# Reading a nanobody interface with ribosomal protein bS16

The target was small ribosomal subunit protein bS16 from Halanaerobiales: MAVKIRLKRMGSKRNASYRLIVSDSRRAPQGYFVEELGYYDPTTEPETYQVDEEKALKWLNNGAKPSDTVKTLLKKAGVMAKYHGNK

The starting nanobody, numbered sequentially along its chain, was: QVQLVESGGGSVQAGGSLRLSCAASGSISSIFLMAWFRQAPGKGREGVAVIGGATLYADAVKGRFTISQDNAKNTLYLQMNSLKPEDTAMYYCAAQERGRIIVITAKEEFMDYWGQGTQVTVSS

A model of the two together, with the target as the first chain:
Amino acid sequence: MAVKIRLKRMGSKRNASYRLIVSDSRRAPQGYFVEELGYYDPTTEPETYQVDEEKALKWLNNGAKPSDTVKTLLKKAGVMAKYHGNK
Amino acid sequence: QVQLVESGGGSVQAGGSLRLSCAASGSISSIFLMAWFRQAPGKGREGVAVIGGATLYADAVKGRFTISQDNAKNTLYLQMNSLKPEDTAMYYCAAQERGRIIVITAKEEFMDYWGQGTQVTVSS
């Protein structure tokens, strides 16, 4: 039973954007999420990332597990380095 | 306030190289992200490359252009190799202040400071 940070697809298949969300498999059916942490838009050139650093750090410090894709986005935003203490 | 001054533009034959520089001065400790944009005649201004938390490139320049920075000199660079006539444009340096929400983007509406531009002309 893990709190996870994952991407949730928004928009159409050809114009998808993604929300970074916190979900808890223990609390709700599929589709439930606790909090939104950010946004990823691959349709801009170059792509656009938005991350609420404070919220992301809060959930990481509380043991939330980011998916591999989310971990990459958080690394690009500098959040993973801050979480690990300047790694 | 932040001032950005570009240099290094010029004329070069297709296949050639140029290195653009952007000197930043003023309250630069507040800057999170720097970027290069370009505007060809009759076209809108488009993002070319971004550095700040991540390094991103427009598809049209991947493999040919390299963005980098020298924090000791507060200078942003764009190394432009294998230049093509379609790279002809006015090139602008831009910078974004760090906010509570981290935004990594090459959308011009997210840039707080702009340089005056430096012309790059690539002849066939």

Every structure and binding outcome described here was computed rather than measured.

## CDR2 and CDR3 along target residues 44–49

The first mutant combined A58K and T105Y. In the starting design, which served as the parent, A58 lay against target E45, while T105 touched and hydrogen-bonded to target T48. Relative to the parent, the pair made the nanobody a far poorer predicted binder. No reliable complex emerged. Either larger side chain may have been hard to accommodate.

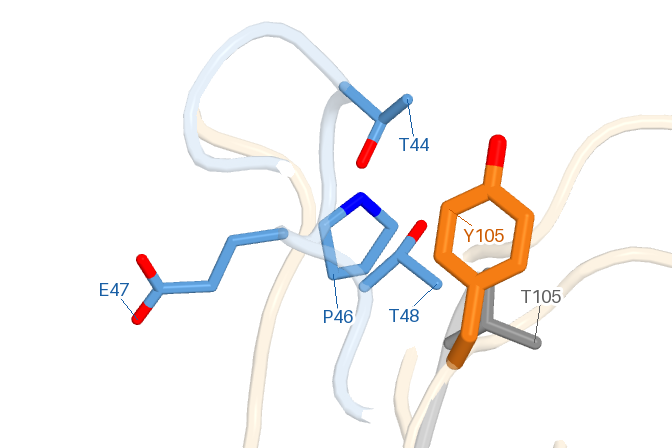
T105Y, with the old side chain in gray, the new one in orange, and target T44, P46, E47 and T48 in blue. Only one of the repeated predictions is pictured each time, with dashes for its possible hydrogen bonds; the description keeps to bonds found in a majority of the models.

A58T and T105S changed the same neighbours of target E45 and T48. Here the replacements raised predicted binding, and this mutant became the parent. T58 still rested on E45, and S105 kept the contact and hydrogen bond with T48. Serine preserves threonine's hydroxyl, but the unchanged contacts did not explain the gain or reveal which replacement supplied it.

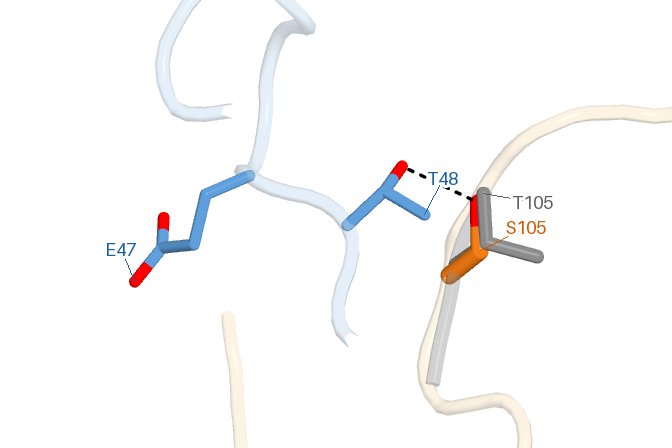
T105S beside target E47 and T48.

G52A added a methyl group at a CDR2 position with no lasting target contact. This mutant was predicted to bind about as strongly as the parent, which was retained. Alanine made no lasting contact either, so the methyl was probably tolerated without being useful.

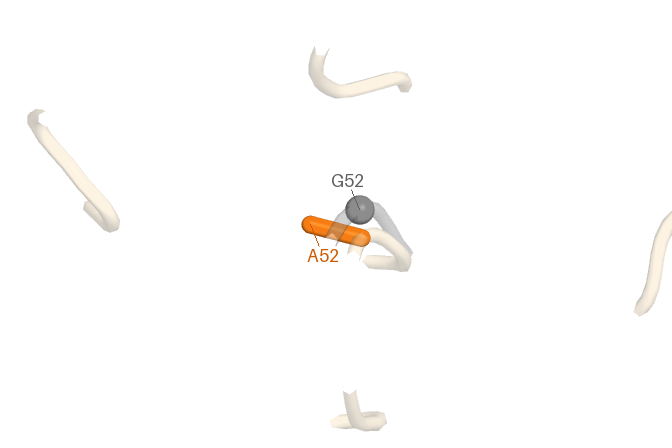
G52A, with no target residue near enough to draw.

I104V shortened a CDR3 residue that touched target Y49 and A77 and hydrogen-bonded to Y49, backbone to backbone. The replacement made the nanobody a roughly equivalent predicted binder and was not kept. V104 held on to Y49 but lost A77, and binder L56 lost target E47. The surviving backbone bond may have mattered more than side-chain reach.

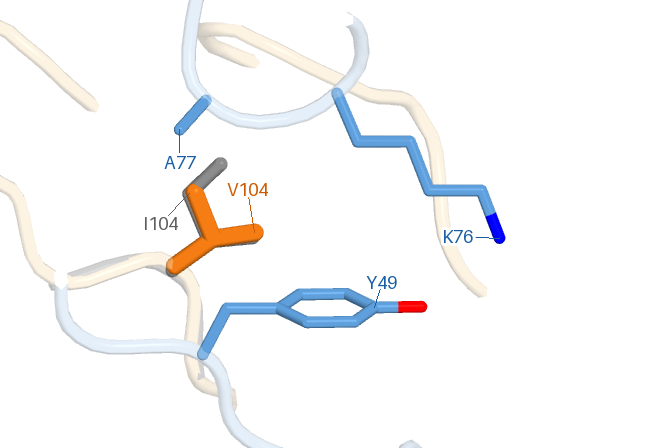
I104V among target Y49, K76 and A77.

G52L and L56V came together in CDR2, where G52 had no stable partner and L56 lay against target P46 and E47. Here predicted binding fell sharply, and the parent stayed. The mutant could not be placed with confidence. Leucine might have crowded the loop at position 52, or valine might have been too short at 56.

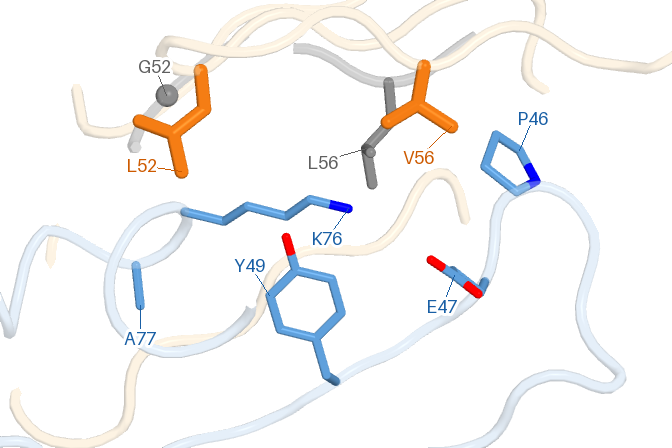
L56V and G52L with target P46, E47, Y49, K76 and A77.

K107L replaced a CDR3 lysine that only grazed target T44 and T48. This mutant was predicted to bind far more weakly than the parent and was dropped. It gave no dependable bound structure, and the lysine's faint contacts did not explain so large a loss.

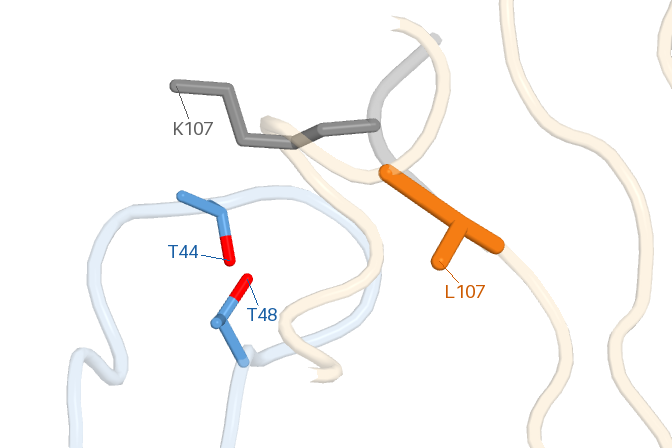
K107L laid onto the parent's pose, near target T44 and T48.

D59G removed an acidic side chain that sat against the similarly charged target E45, to which D59 also made a backbone hydrogen bond. The replacement left predicted binding about equal to the parent's and was not adopted. G59 kept only the backbone bond. Relief from charge repulsion may have offset the lost packing.

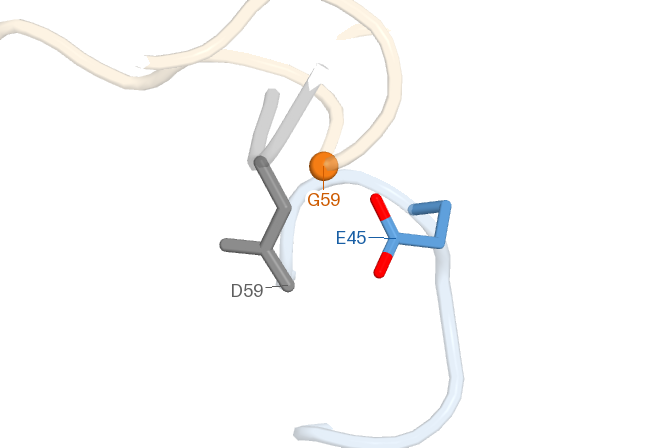
D59G beside target E45.

Y57W and S105Y enlarged two binder residues: Y57 brushed target E45 and P46, while S105 hydrogen-bonded to target T48. Here the pair greatly lowered predicted binding and was discarded. No trustworthy pose was found. Tyrosine at 105 had now appeared in two poor mutants, hinting at limited room beside T48, although it was never tested alone.

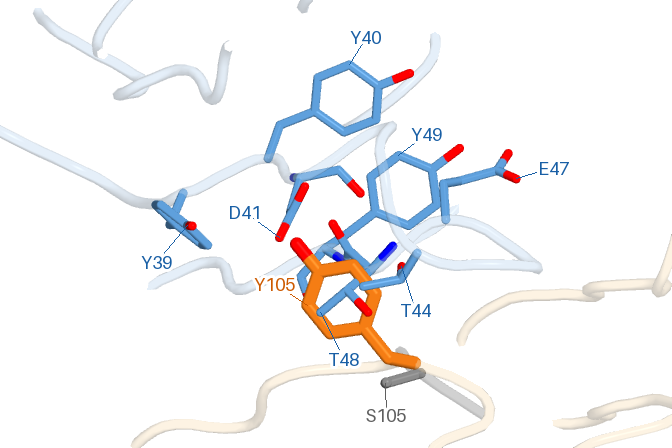
S105Y laid onto the parent's pose, with target Y39, Y40, D41, T44, E47, T48 and Y49.

## Around target V51, E53 and A77

I102L altered a CDR3 residue that touched target E53 and A77 and shared a backbone hydrogen bond with target V51. This mutant was predicted to bind more strongly than the parent and took its place. L102 kept the V51 bond and the E53 contact, though not the A77 contact. Nothing new accounted for the gain, but moving the side-chain branch away from the backbone may have eased the fit.

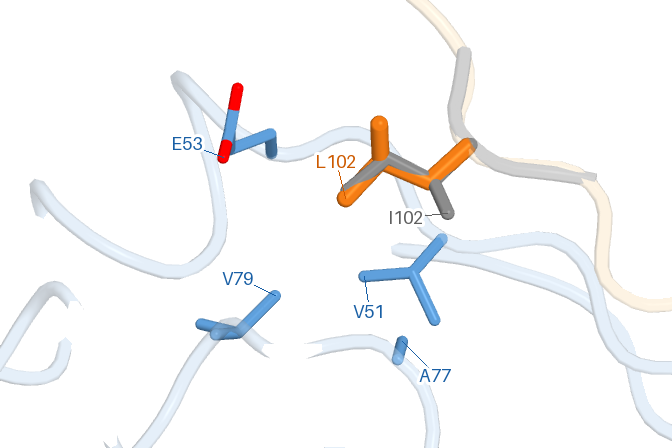
I102L among target V51, E53, A77 and V79.

R98Y and R100I removed positive charges from CDR3. R98 had formed a salt bridge with target E53, and R100 with target D52, although they also lay near target K82 and K55, respectively. Relative to the parent, the pair made a far poorer predicted binder, so both arginines stayed. The binding mode became uncertain. Pairing with the acidic residues probably outweighed any repulsion from the lysines.

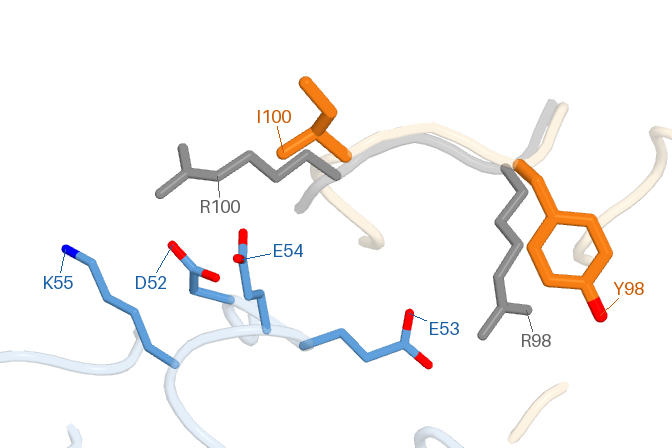
R100I and R98Y laid onto the parent's pose, near target D52, E53, E54 and K55.

F32Y was paired with I104V. In CDR1, F32 only skimmed target A77, while I104 touched A77 and was backbone-bonded to target Y49. Here the replacements raised predicted binding, and both passed into the parent. Y32 hydrogen-bonded to the backbone of A77, and V104 kept isoleucine's contacts. The added hydroxyl was a plausible cause, since I104V alone had been neutral, but that comparison used an earlier parent and F32Y was not isolated.

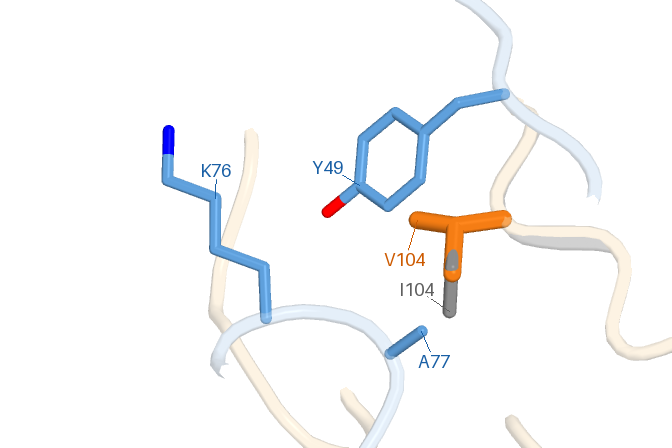
I104V with target Y49, K76 and A77.

G53W and K107S changed lightly engaged binder positions, G53 near target K75 and K76, and K107 near target T44 and T48. This mutant was expected to bind about as strongly as the parent, which remained. W53 lay against target A77, G78 and A81, but binder A54 lost its backbone bond to target K76, and S107 had no persistent contact. Gains and losses may have cancelled. Position 107 apparently did not require a positive charge, at least in this combination.

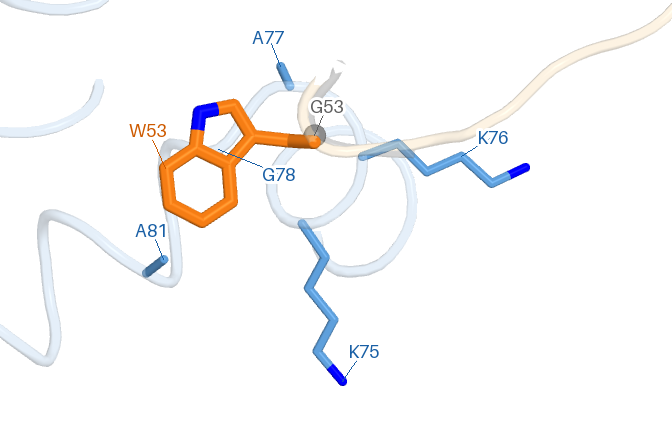
G53W beside target K75, K76, A77, G78 and A81.

## CDR3 and its neighbours along the target strand

Y32D and L102Y replaced the tyrosine bonded to target A77 and the leucine that, in this parent, touched target E53 and A77 while backbone-bonded to V51. The pair made the nanobody a far poorer predicted binder and was set aside. No convincing complex formed. Aspartate may have been unable to replace tyrosine's hydrogen bond, or the ring at 102 may have been too bulky.

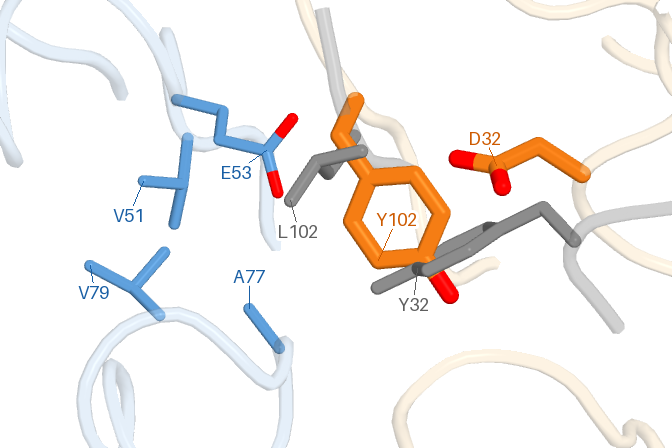
L102Y and Y32D with target V51, E53, A77 and V79.

R100G and L102F came next. R100 had a salt bridge to target D52 and a backbone bond to target E53, and L102 sat by target V51, E53 and A77. Here predicted binding dropped steeply, leaving the parent in place. The new contacts could not be assigned. Lost charge pairing, a more flexible loop and aromatic bulk were all possible causes.

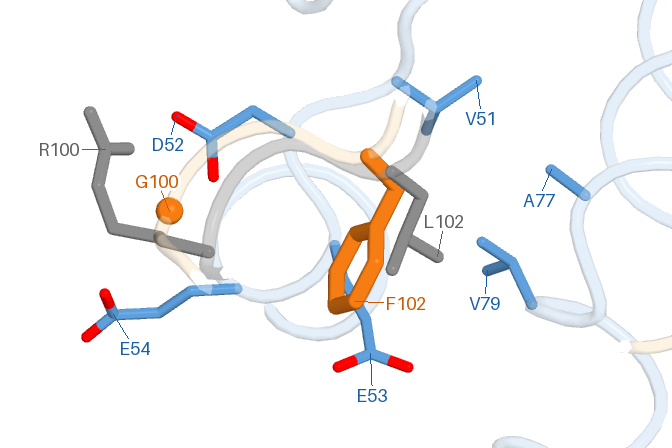
L102F and R100G near target V51, D52, E53, E54, A77 and V79.

R98K and L102H changed two partners of target E53, the salt-bridging arginine and the leucine resting against it. This mutant was predicted to bind far more weakly than the parent and was not kept. Its placement was unresolved. Because lysine preserves the charge, the loss might have reflected arginine's particular geometry or a poor fit for histidine's polar ring.

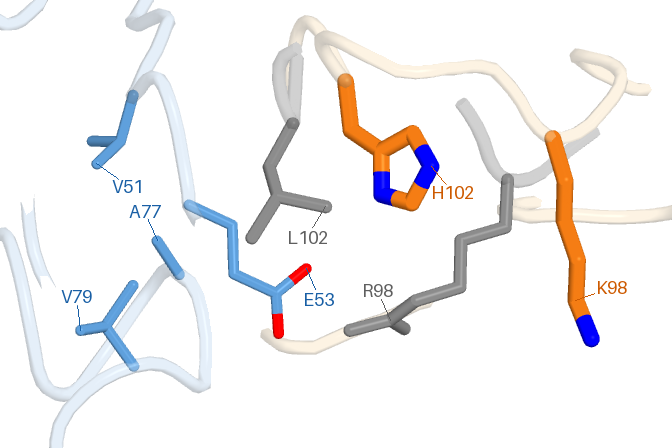
L102H and R98K with target V51, E53, A77 and V79.

L102F was then combined with F110V. L102 lay against target E53 and A77, whereas F110 made only glancing contact with target T48 and Q50. Relative to the parent, which was retained, the pair made a much poorer predicted binder. No reliable arrangement emerged. A ring at 102 was again suspect, though F110V could have contributed.

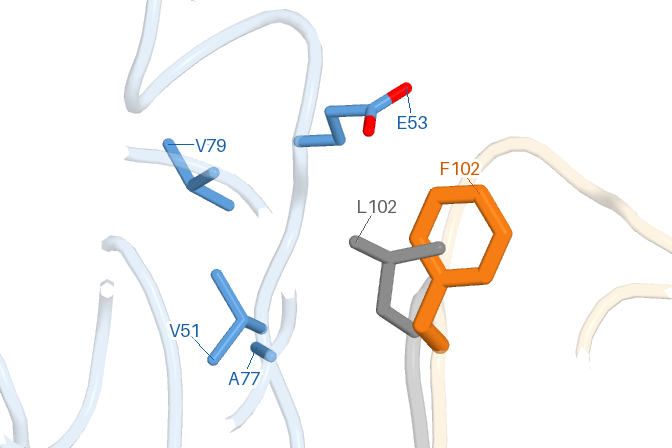
L102F among target V51, E53, A77 and V79.

G53E and L102N put an acid at the glycine near target K75 and K76, and an amide at the leucine bonded to target V51. Here the pair greatly lowered predicted binding and was dropped. N102 only brushed target Y49, Q50 and V51, without the backbone bond. The salt bridges of binder R98 and R100 disappeared, as did the bond from binder A54 to target K76. The new glutamate touched target G78, and binder K107 settled against target T44. The scattered losses suggested a shifted interface, which either replacement could have caused.

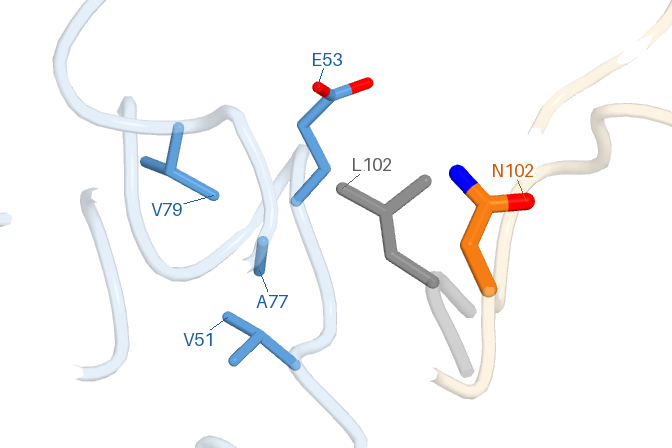
L102N beside target V51, E53, A77 and V79.

F110Y added a hydroxyl to the binder ring that grazed target T48 and Q50. This mutant was predicted to bind about as strongly as the parent and was not carried forward. Y110 gained a hydrogen bond to Q50. Such a bond may do little more than repay the cost of displacing water from the polar groups.

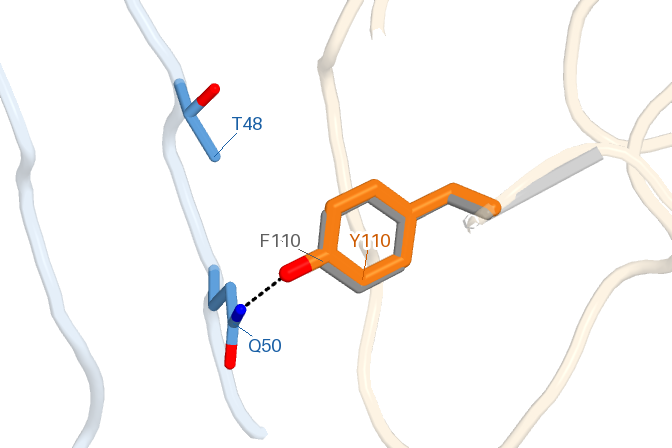
F110Y near target T48 and Q50.

L102Y alone replaced the leucine that touched target E53 and A77 and bonded to target V51. Relative to the parent, it made the nanobody a far poorer predicted binder, so leucine stayed. No dependable complex was obtained. This isolated replacement supported the inference that rings fitted poorly at position 102.

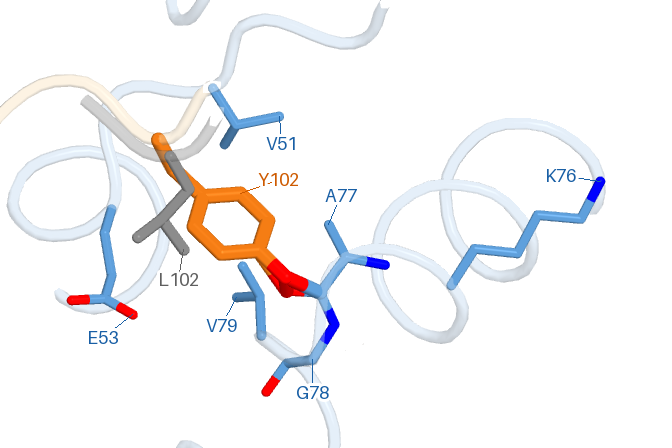
L102Y with target V51, E53, K76, A77, G78 and V79.

## The whole interface

The best design carried F32Y, A58T, I102L, I104V and T105S. Its interface was modelled with confidence, and its predicted binding was far better than that of the starting nanobody.

Its sequence was: QVQLVESGGGSVQAGGSLRLSCAASGSISSIYLMAWFRQAPGKGREGVAVIGGATLYTDAVKGRFTISQDNAKNTLYLQMNSLKPEDTAMYYCAAQERGRILVVSAKEEFMDYWGQGTQVTVSS

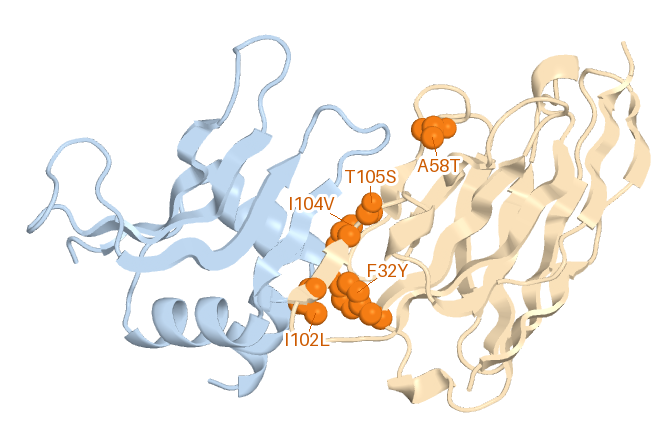
The final complex, with the target in pale blue, the binder in pale orange, and side chains that differ from the start as orange spheres.

The predictions favored a CDR3 running along the target's T48–D52 strand, held by backbone hydrogen bonds from binder positions 102 and 104 to target V51 and Y49. Both positions suited aliphatic side chains: leucine was preferred at 102, and valine or isoleucine served at 104. Binder I101, V103 and A106 added packing against target D52, Q50 and P46. The favored design also had a small hydroxyl-bearing residue at 105 beside target T48, and arginines at 98 and 100 facing target E53 and D52.

Around this core, it had tyrosine at binder position 32 bonding to the backbone of target A77, A54 bonding to target K76, L56 against target P46 and E47, and T58 against target E45. Extra contacts from binder positions 53 and 110 came with no net predicted benefit.

The clearest things to avoid were tyrosine at binder position 102 and leucine at 107, each of which sharply lowered predicted binding alone. Other rings or asparagine at 102, tyrosine at 105, and replacement of either arginine also looked unfavorable, although that evidence came only from paired replacements.